# Side-chain substitutions in a minibinder for an Acinetobacter HEPN protein

The target is a HEPN domain-containing protein from Acinetobacter, possibly just one domain of it.

Target sequence: MDVQDFYTVAKNLHDANTEKDEAINRTVVGRAYYAVYLATRDWIDQRFSTEIEEAEGNSHEKYTNCLSVLQRKHMDLALSRFSRELKTLKAQRHFADYNVDKNDQQTHISTQAALLQGKKLLDDLDILKQKYP

Starting binder, 87 residues: MRSAEDILDDIVEIFQRAFDSKSSAKQLIENIRELRKLLEEIENSDFSEEDKAELSQYINFKMPLLEAILKEKIEYEEEEEKKKKKQ

Here is the predicted structure of the unmutated complex.
């Protein structure tokens, strides 16, 4: 299954969510994050195998920690932005999965923001793959 | 003197605050002013053209979404004020 398929499913769910159902919004955020996470994992595992072995954390945390190390090592502003934006999207996914406080809702427009961020990150990753072949 | 990374940190933090669901319209207006000041600082910096482009494109990519959120927040707050007057 292609990571673009995960993103496309998330976008289609959002576009079909005319009733602005919050449970659907939360699902969309999760799938958008997962698409970016899988693409990032595949790139890092292939290109930065030494750095990922040395990174601290569990499965998902290892990759964001590895990116934090890479941004400081390479002093590349595009990589720094990618790392920071991925952490932001991860936090949005964690909120969407676990926060049931009705005062802290996952709105339709904030979900649209997460989708746009996810798409931008996938595009940025394609550029980064060319920069770090 | 501020580095390009310091400015990037500010941009990220401002957007994180702005996209917080609890932000008021007043806070969003101030966040937009902060981002516009950062665009001036980037333009006036001695950063490379590559770094200037990276930073300013990042702001300009997300600014229309922030403006859409502000419009929705203004409408929401006006409707809440109407409800309070009718109580």
């Amino acid at each position: 299954m292609d990571v673009q398929d995960f993103y496309t499913v998330a976008k289609n769910l959002h576009d079909a969510n005319t009733e602005k159902d919050e449970a659907i919004n939360r699902t969309v955020v999760g799938r958008a994050y997962y698409a970016v996470y899988l693409a990032t994992r595949d790139w890092i595992d292939q290109r930065f195998s030494t750095e990922i072995e040395e990174a601290e954390g569990n499965s998902h945390e290892k990759y964001t920690n590895c990116l934090s190390v890479l941004q400081r090592k390479h002093m590349d502003l595009a990589l720094s932005r990618f790392s920071r934006e991925l952490k932001t999207l991860k936090a949005q996914r964690h909120f969407a999965d676990y926060n049931v406080d009705k005062n802290d809702q996952q709105t339709h427009i904030s979900t649209q923001a997460a989708l746009l961020q996810g798409k931008k990150l996938l595009d940025d990753l394609d550029i980064l793959k060319q920069k770090y072949p | 003197m501020r580095s390009a990374e310091d400015i990037l940190d500010d941009i990220v933090e401002i957007f994180q605050r702005a996209f917080d669901s609890k932000s008021s319209a007043k806070q969003l207006i101030e966040n937009i002013r902060e981002l516009r000041k950062l665009l001036e600082e980037i333009e006036n910096s001695d950063f490379s053209e590559e770094d200037k482009a990276e930073l300013s494109q990042y702001i300009n990519f997300k600014m229309p979404l922030l403006e859409a959120i502000l419009k929705e927040k203004i409408e929401y707050e006006e409707e809440e004020e109407k409800k309070k007057k009718k109580q």

The target's site is mostly helical, with Leu77, Arg81, Arg84 and Glu85 along one stretch, Ile109, Leu116 and Lys120 along another, and loop residues such as Asp104 nearby. All structures and binding effects here are computed, not measured. Each step makes one substitution in the incumbent, the best design so far.

## Leucine in place of Glu80

Q: Binder Glu80, in helix 3, has no stable contact with the target. Does leucine here disrupt association?

A: No, predicted association is essentially unaffected. Leucine makes no lasting contact either, which probably explains why. Binder Tyr76 newly meets target Gln105, without evident benefit.

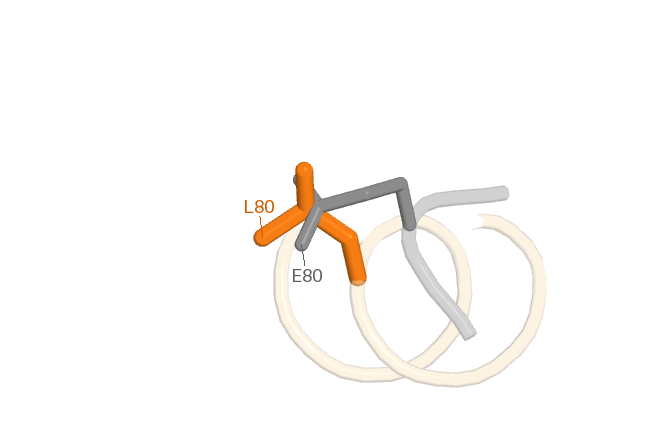
Leucine (orange) in place of Glu80 (gray), with no target residue (blue in other close-ups) near enough to draw. Here and below, any dashes link polar atoms that lie close in one sampled model; only those that persist from model to model count as bonds in the text.

## Asparagine in place of Lys22

Q: Binder Lys22, in a loop, grazes target Asp104. Is asparagine predicted to strengthen or weaken binding?

A: Neither; predicted binding stays about the same, and the incumbent stands. Asparagine has no steady partner, and binder Glu50 comes near the like-charged target Asp76. The lysine's faint contact seems to contribute little.

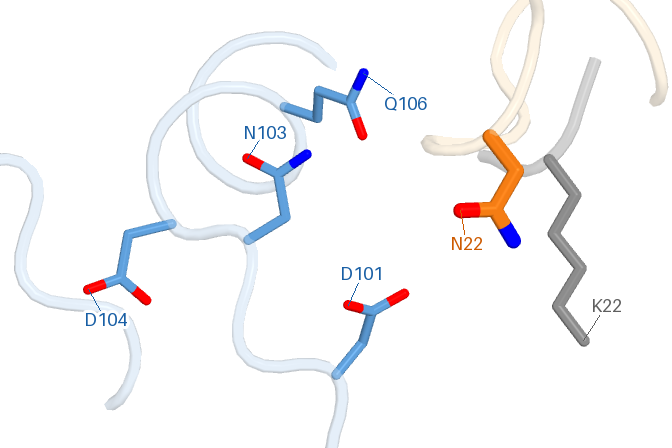
Asparagine in place of Lys22, with target Asp101, Asn103, Asp104 and Gln106.

## Tryptophan in place of Leu8

Q: Binder Leu8, in helix 1, nestles among target Leu77, Ser80, Arg81 and Arg84. Can you tell whether tryptophan improves or worsens binding?

A: It greatly worsens predicted binding. No reliable bound arrangement emerges, so its contacts are unknown. The double ring is plausibly too large for the space leucine fills.

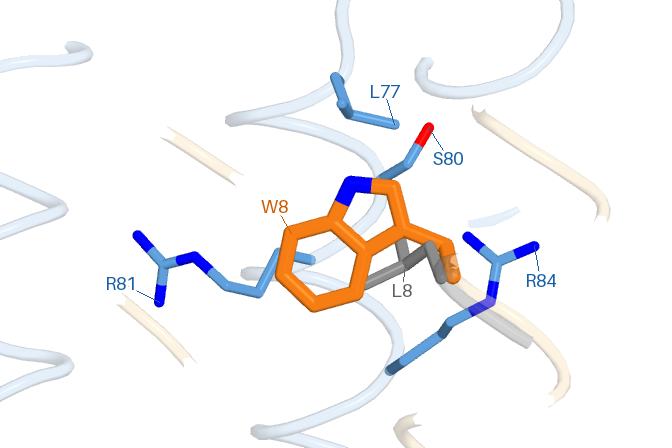
Tryptophan in place of Leu8, overlaid on the incumbent's pose, with target Leu77, Ser80, Arg81 and Arg84.

## Phenylalanine in place of Asp51

Q: Binder Asp51, in helix 3, rests against target Leu77. Does phenylalanine disrupt association?

A: Yes, predicted association is severely disrupted, and the binder cannot be placed with confidence. A hydrophobic ring might seem a natural partner for leucine, but there may be room only for a short side chain.

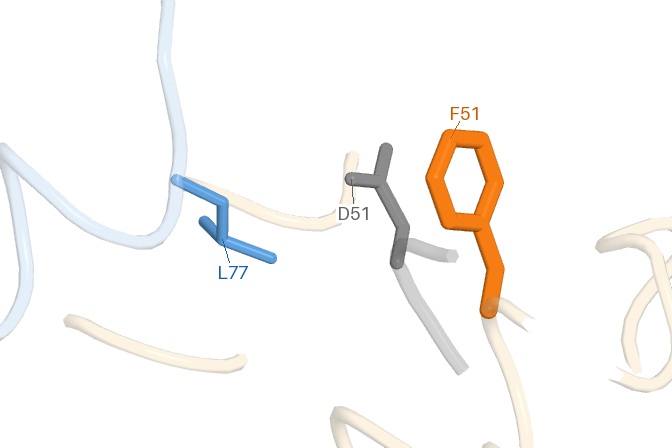
Phenylalanine in place of Asp51, overlaid on the incumbent's pose, with target Leu77.

## Tryptophan in place of Asp9

Q: Binder Asp9, in helix 1, forms a salt bridge with target Arg84. Is tryptophan predicted to strengthen or weaken binding?

A: It is predicted to weaken it. The ring lies against Arg84, and the salt bridge is gone. Either lost charge or added bulk could be responsible; this step cannot separate them.

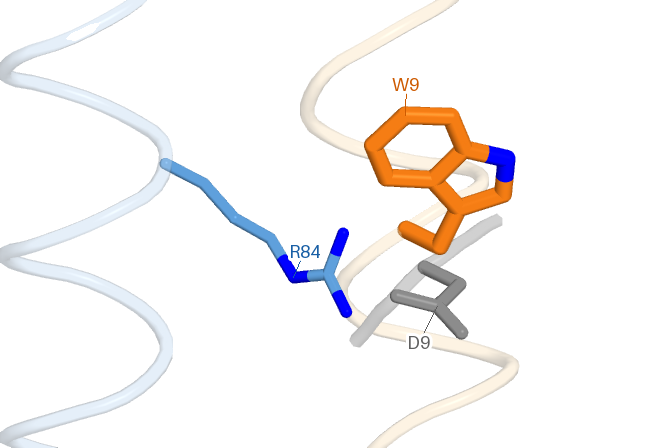
Tryptophan in place of Asp9, with target Arg84.

## Isoleucine in place of Leu8

Q: Binder Leu8 still sits among target Leu77, Ser80, Arg81 and Arg84. Can you tell whether its isomer, isoleucine, improves or worsens binding?

A: It sharply worsens modelled binding, leaving no trustworthy pose. Isoleucine matches leucine in size but branches nearer the backbone and favors helices less. Together with tryptophan's result, this suggests that the position depends on shape as well as hydrophobicity.

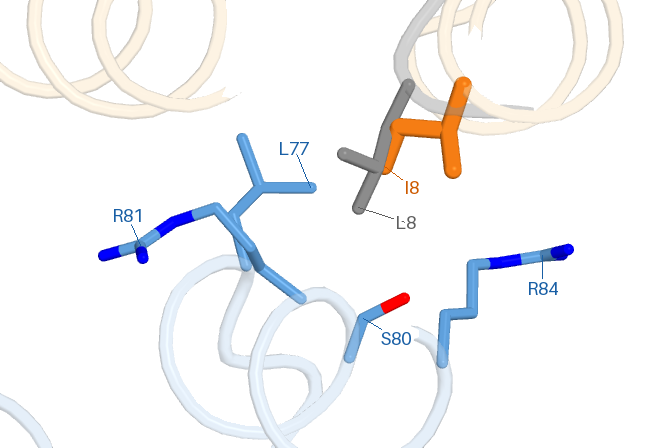
Isoleucine in place of Leu8, with target Leu77, Ser80, Arg81 and Arg84.

## Phenylalanine in place of Ala4

Q: Binder Ala4, in helix 1, touches target Leu77. Does phenylalanine disrupt association?

A: Yes, computed association is badly disrupted, and no dependable complex results. Binder residues 4, 5, 8, 51, 54 and 55 cluster around target Leu77 in the incumbent, so a ring replacing a methyl group probably crowds that fit.

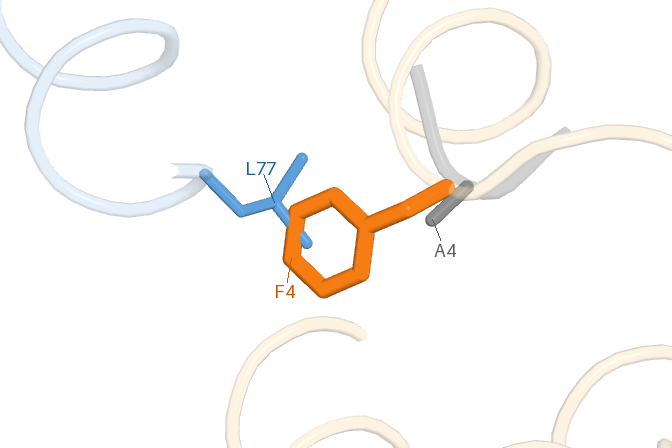
Phenylalanine in place of Ala4, overlaid on the incumbent's pose, with target Leu77.

## Serine in place of Asp9

Q: Binder Asp9 pairs its charge with target Arg84. Is small, neutral serine predicted to strengthen or weaken binding?

A: Neither; predicted binding holds roughly level, and aspartate stays. Serine only brushes Arg84, while binder Glu50 nears the similarly charged target Asp76. The salt bridge appears dispensable, which points to bulk as tryptophan's problem here.

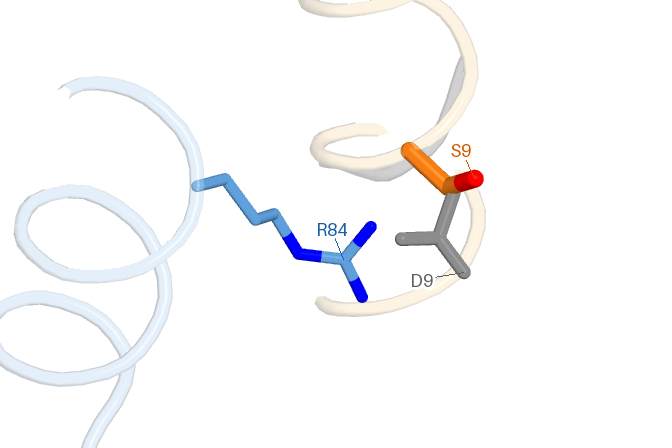
Serine in place of Asp9, with target Arg84.

## Tyrosine in place of Asp9

Q: Starting again from binder Asp9 and its bridge to target Arg84, can you tell whether tyrosine improves or worsens binding?

A: It worsens predicted binding. Tyrosine leans on Arg84, and binder Tyr76 picks up target Gln106. Both aromatics lose ground where serine does not, so large rings seem poorly suited to this spot.

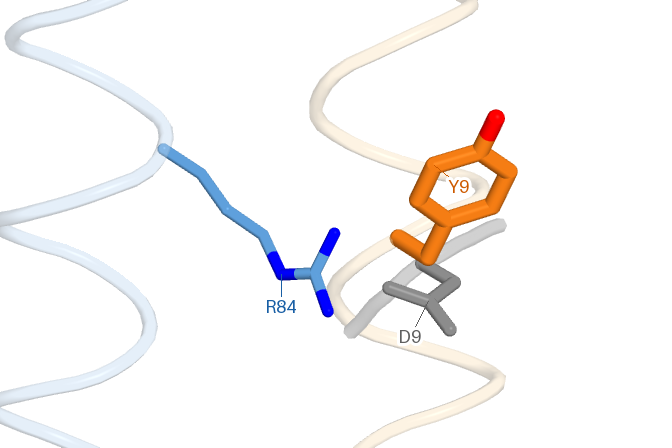
Tyrosine in place of Asp9, with target Arg84.

## Glutamate in place of Phe61

Q: Binder Phe61, in helix 3, lies against target Leu116 and Lys120. Does glutamate disrupt association?

A: Yes, association is predicted to suffer. Glutamate keeps contact with Lys120 and adds a salt bridge to it, but loses Leu116. Elsewhere, binder Ser21 meets target Gln106, and binder Glu50 approaches the like charge of target Asp76. The new ion pair apparently cannot repay the lost hydrophobic packing.

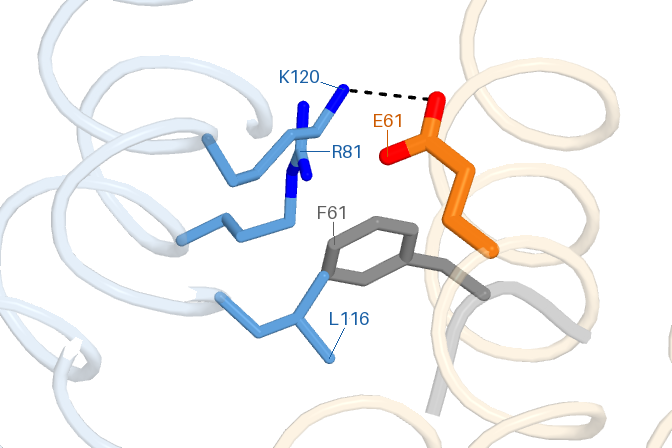
Glutamate in place of Phe61, with target Arg81, Leu116 and Lys120.

## Tyrosine in place of Glu5

Q: Binder Glu5, in helix 1, engages the target by touching Leu77, hydrogen-bonding to Ser80 and forming a salt bridge with Arg84. Is tyrosine predicted to strengthen or weaken binding?

A: It is predicted to strengthen it, and this variant becomes the incumbent. Tyrosine gives up the salt bridge but fits against target Met75, Asp76, Leu77 and Ser80, hydrogen-bonding to the backbone of residues 75 to 77. Ring packing combined with backbone anchoring probably outweighs the flexible glutamate's polar contacts.

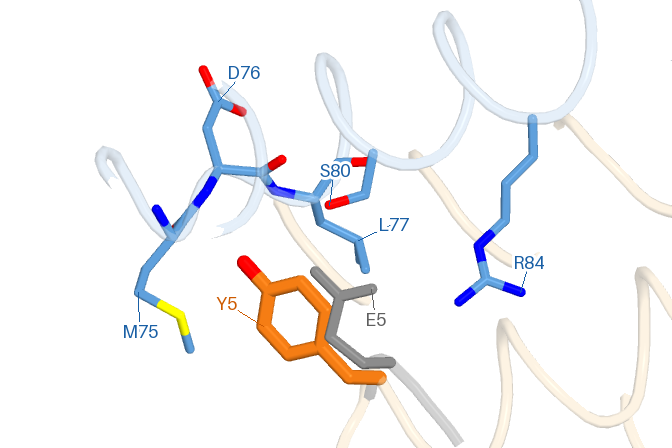
Tyrosine in place of Glu5, with target Met75, Asp76, Leu77, Ser80 and Arg84.

## Proline in place of Ser21

Q: Binder Ser21, in a loop, hydrogen-bonds to target Asp104. Can you tell whether proline improves or worsens binding?

A: It worsens computed binding. The pose shifts, with proline touching target Phe95 and His108 and forming a backbone-to-backbone hydrogen bond with the latter. Binder Phe19 gains target Ala113, while binder Ala68 loses target Ile109. Proline is rigid and lacks a hydroxyl, so it may steer the loop into a poorer arrangement.

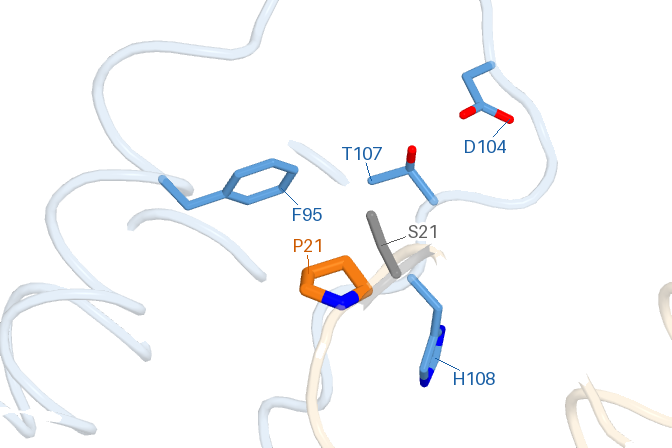
Proline in place of Ser21, with target Phe95, Asp104, Thr107 and His108.

## Phenylalanine in place of Tyr58

Q: Binder Tyr58, in helix 3, presses against target Arg81 and Glu85 and hydrogen-bonds to the latter. Does phenylalanine disrupt association?

A: No, association is predicted to be promoted, and Phe58 joins Tyr5 in the incumbent. The ring keeps both neighbors without the hydrogen bond, and binder Lys22 settles against target Asp104. Perhaps the hydroxyl costs more to strip of water than its bond returns.

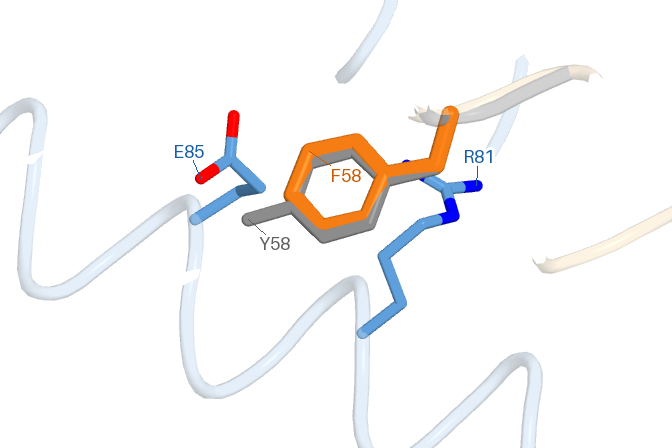
Phenylalanine in place of Tyr58, with target Arg81 and Glu85.

## Lysine in place of Glu43

Q: Binder Glu43, in helix 2, makes no persistent target contact. Is lysine predicted to strengthen or weaken binding?

A: Neither; predicted binding hardly changes, and the incumbent remains. Lysine also finds no partner, so the charge reversal is probably too remote to matter.

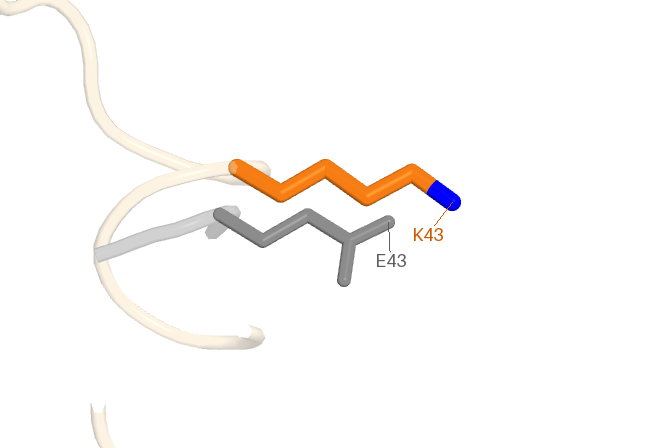
Lysine in place of Glu43, with no target residue near enough to draw.

## Isoleucine in place of Ala68

Q: Binder Ala68, in helix 3, contacts target Ile109. Can you tell whether isoleucine improves or worsens binding?

A: It worsens expected binding. The larger residue holds no steady target contact, binder Ile69 also loses target Ile109, and binder Ser21 loses its hydrogen bond to target Asp104. The added bulk may push this part of the interface apart.

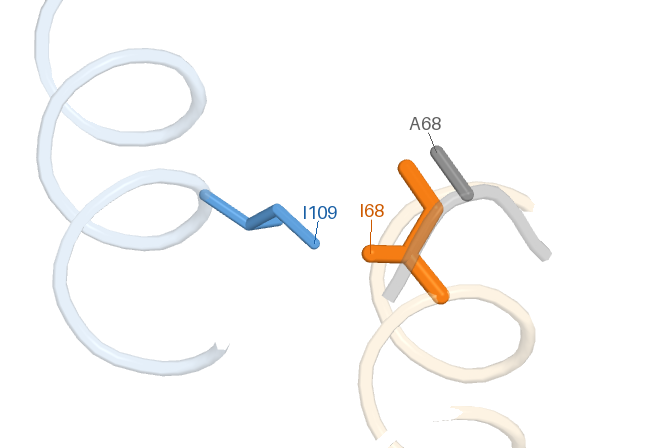
Isoleucine in place of Ala68, with target Ile109.

## Glutamine in place of Glu54

Q: Binder Glu54, in helix 3, touches target Leu77, Ala78 and Arg81 and forms a salt bridge with that arginine. Does glutamine disrupt association?

A: Yes, predicted association is strongly disrupted. Glutamine retains Leu77 and Ala78 but has only a backbone hydrogen bond to Arg81. Binder Tyr5 stops packing against target Asp76, and binder Ser21 and Lys22 lose their contacts with target Asp104. Since the side chain's size hardly changes, the missing charge is the likely cause.

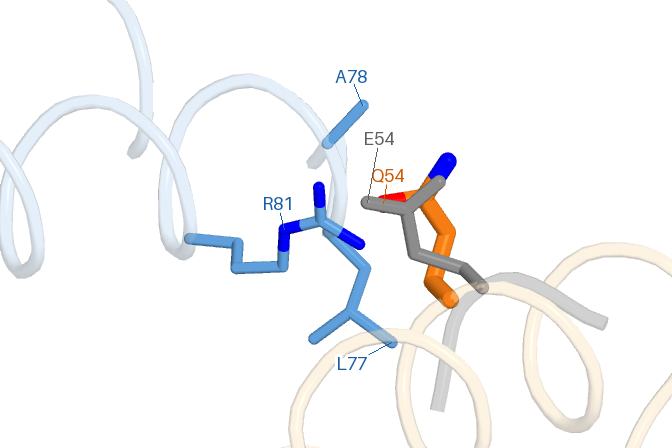
Glutamine in place of Glu54, with target Leu77, Ala78 and Arg81.

## The final design and what the target wants

The best design carries tyrosine in place of Glu5 and phenylalanine in place of Tyr58. It is predicted to bind far better than the starting design, through a confidently modelled interface.

Final sequence: MRSAYDILDDIVEIFQRAFDSKSSAKQLIENIRELRKLLEEIENSDFSEEDKAELSQFINFKMPLLEAILKEKIEYEEEEEKKKKKQ

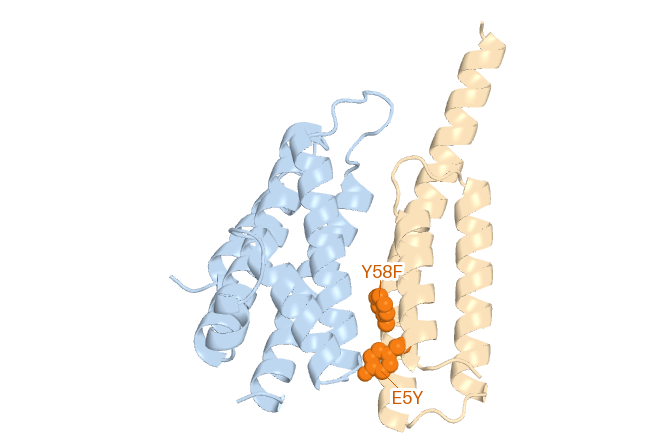
The final complex, with the target pale blue, the binder pale orange, and binder Tyr5 and Phe58 as orange spheres.

The predictions favor a close fit around target Leu77, with small binder Ala4, short Asp51 and the particular shape of Leu8. Binder Tyr5 extends that patch to the neighboring target backbone.

Along helix 3, they favor a negative charge at binder position 54 for target Arg81, a ring without a hydroxyl at 58, a hydrophobic ring at 61 for target Leu116, and a small residue at 68 beside target Ile109. In the binder's loop, Ser21 is preferred to proline.

The predictions argue against bulky replacements at binder positions 4, 8, 9, 51 and 68, and against isoleucine at 8. Salt bridges need judging individually: the one from binder Glu54 appears crucial, those from Glu5 and Asp9 appear expendable, and one from position 61 does not make up for losing the ring.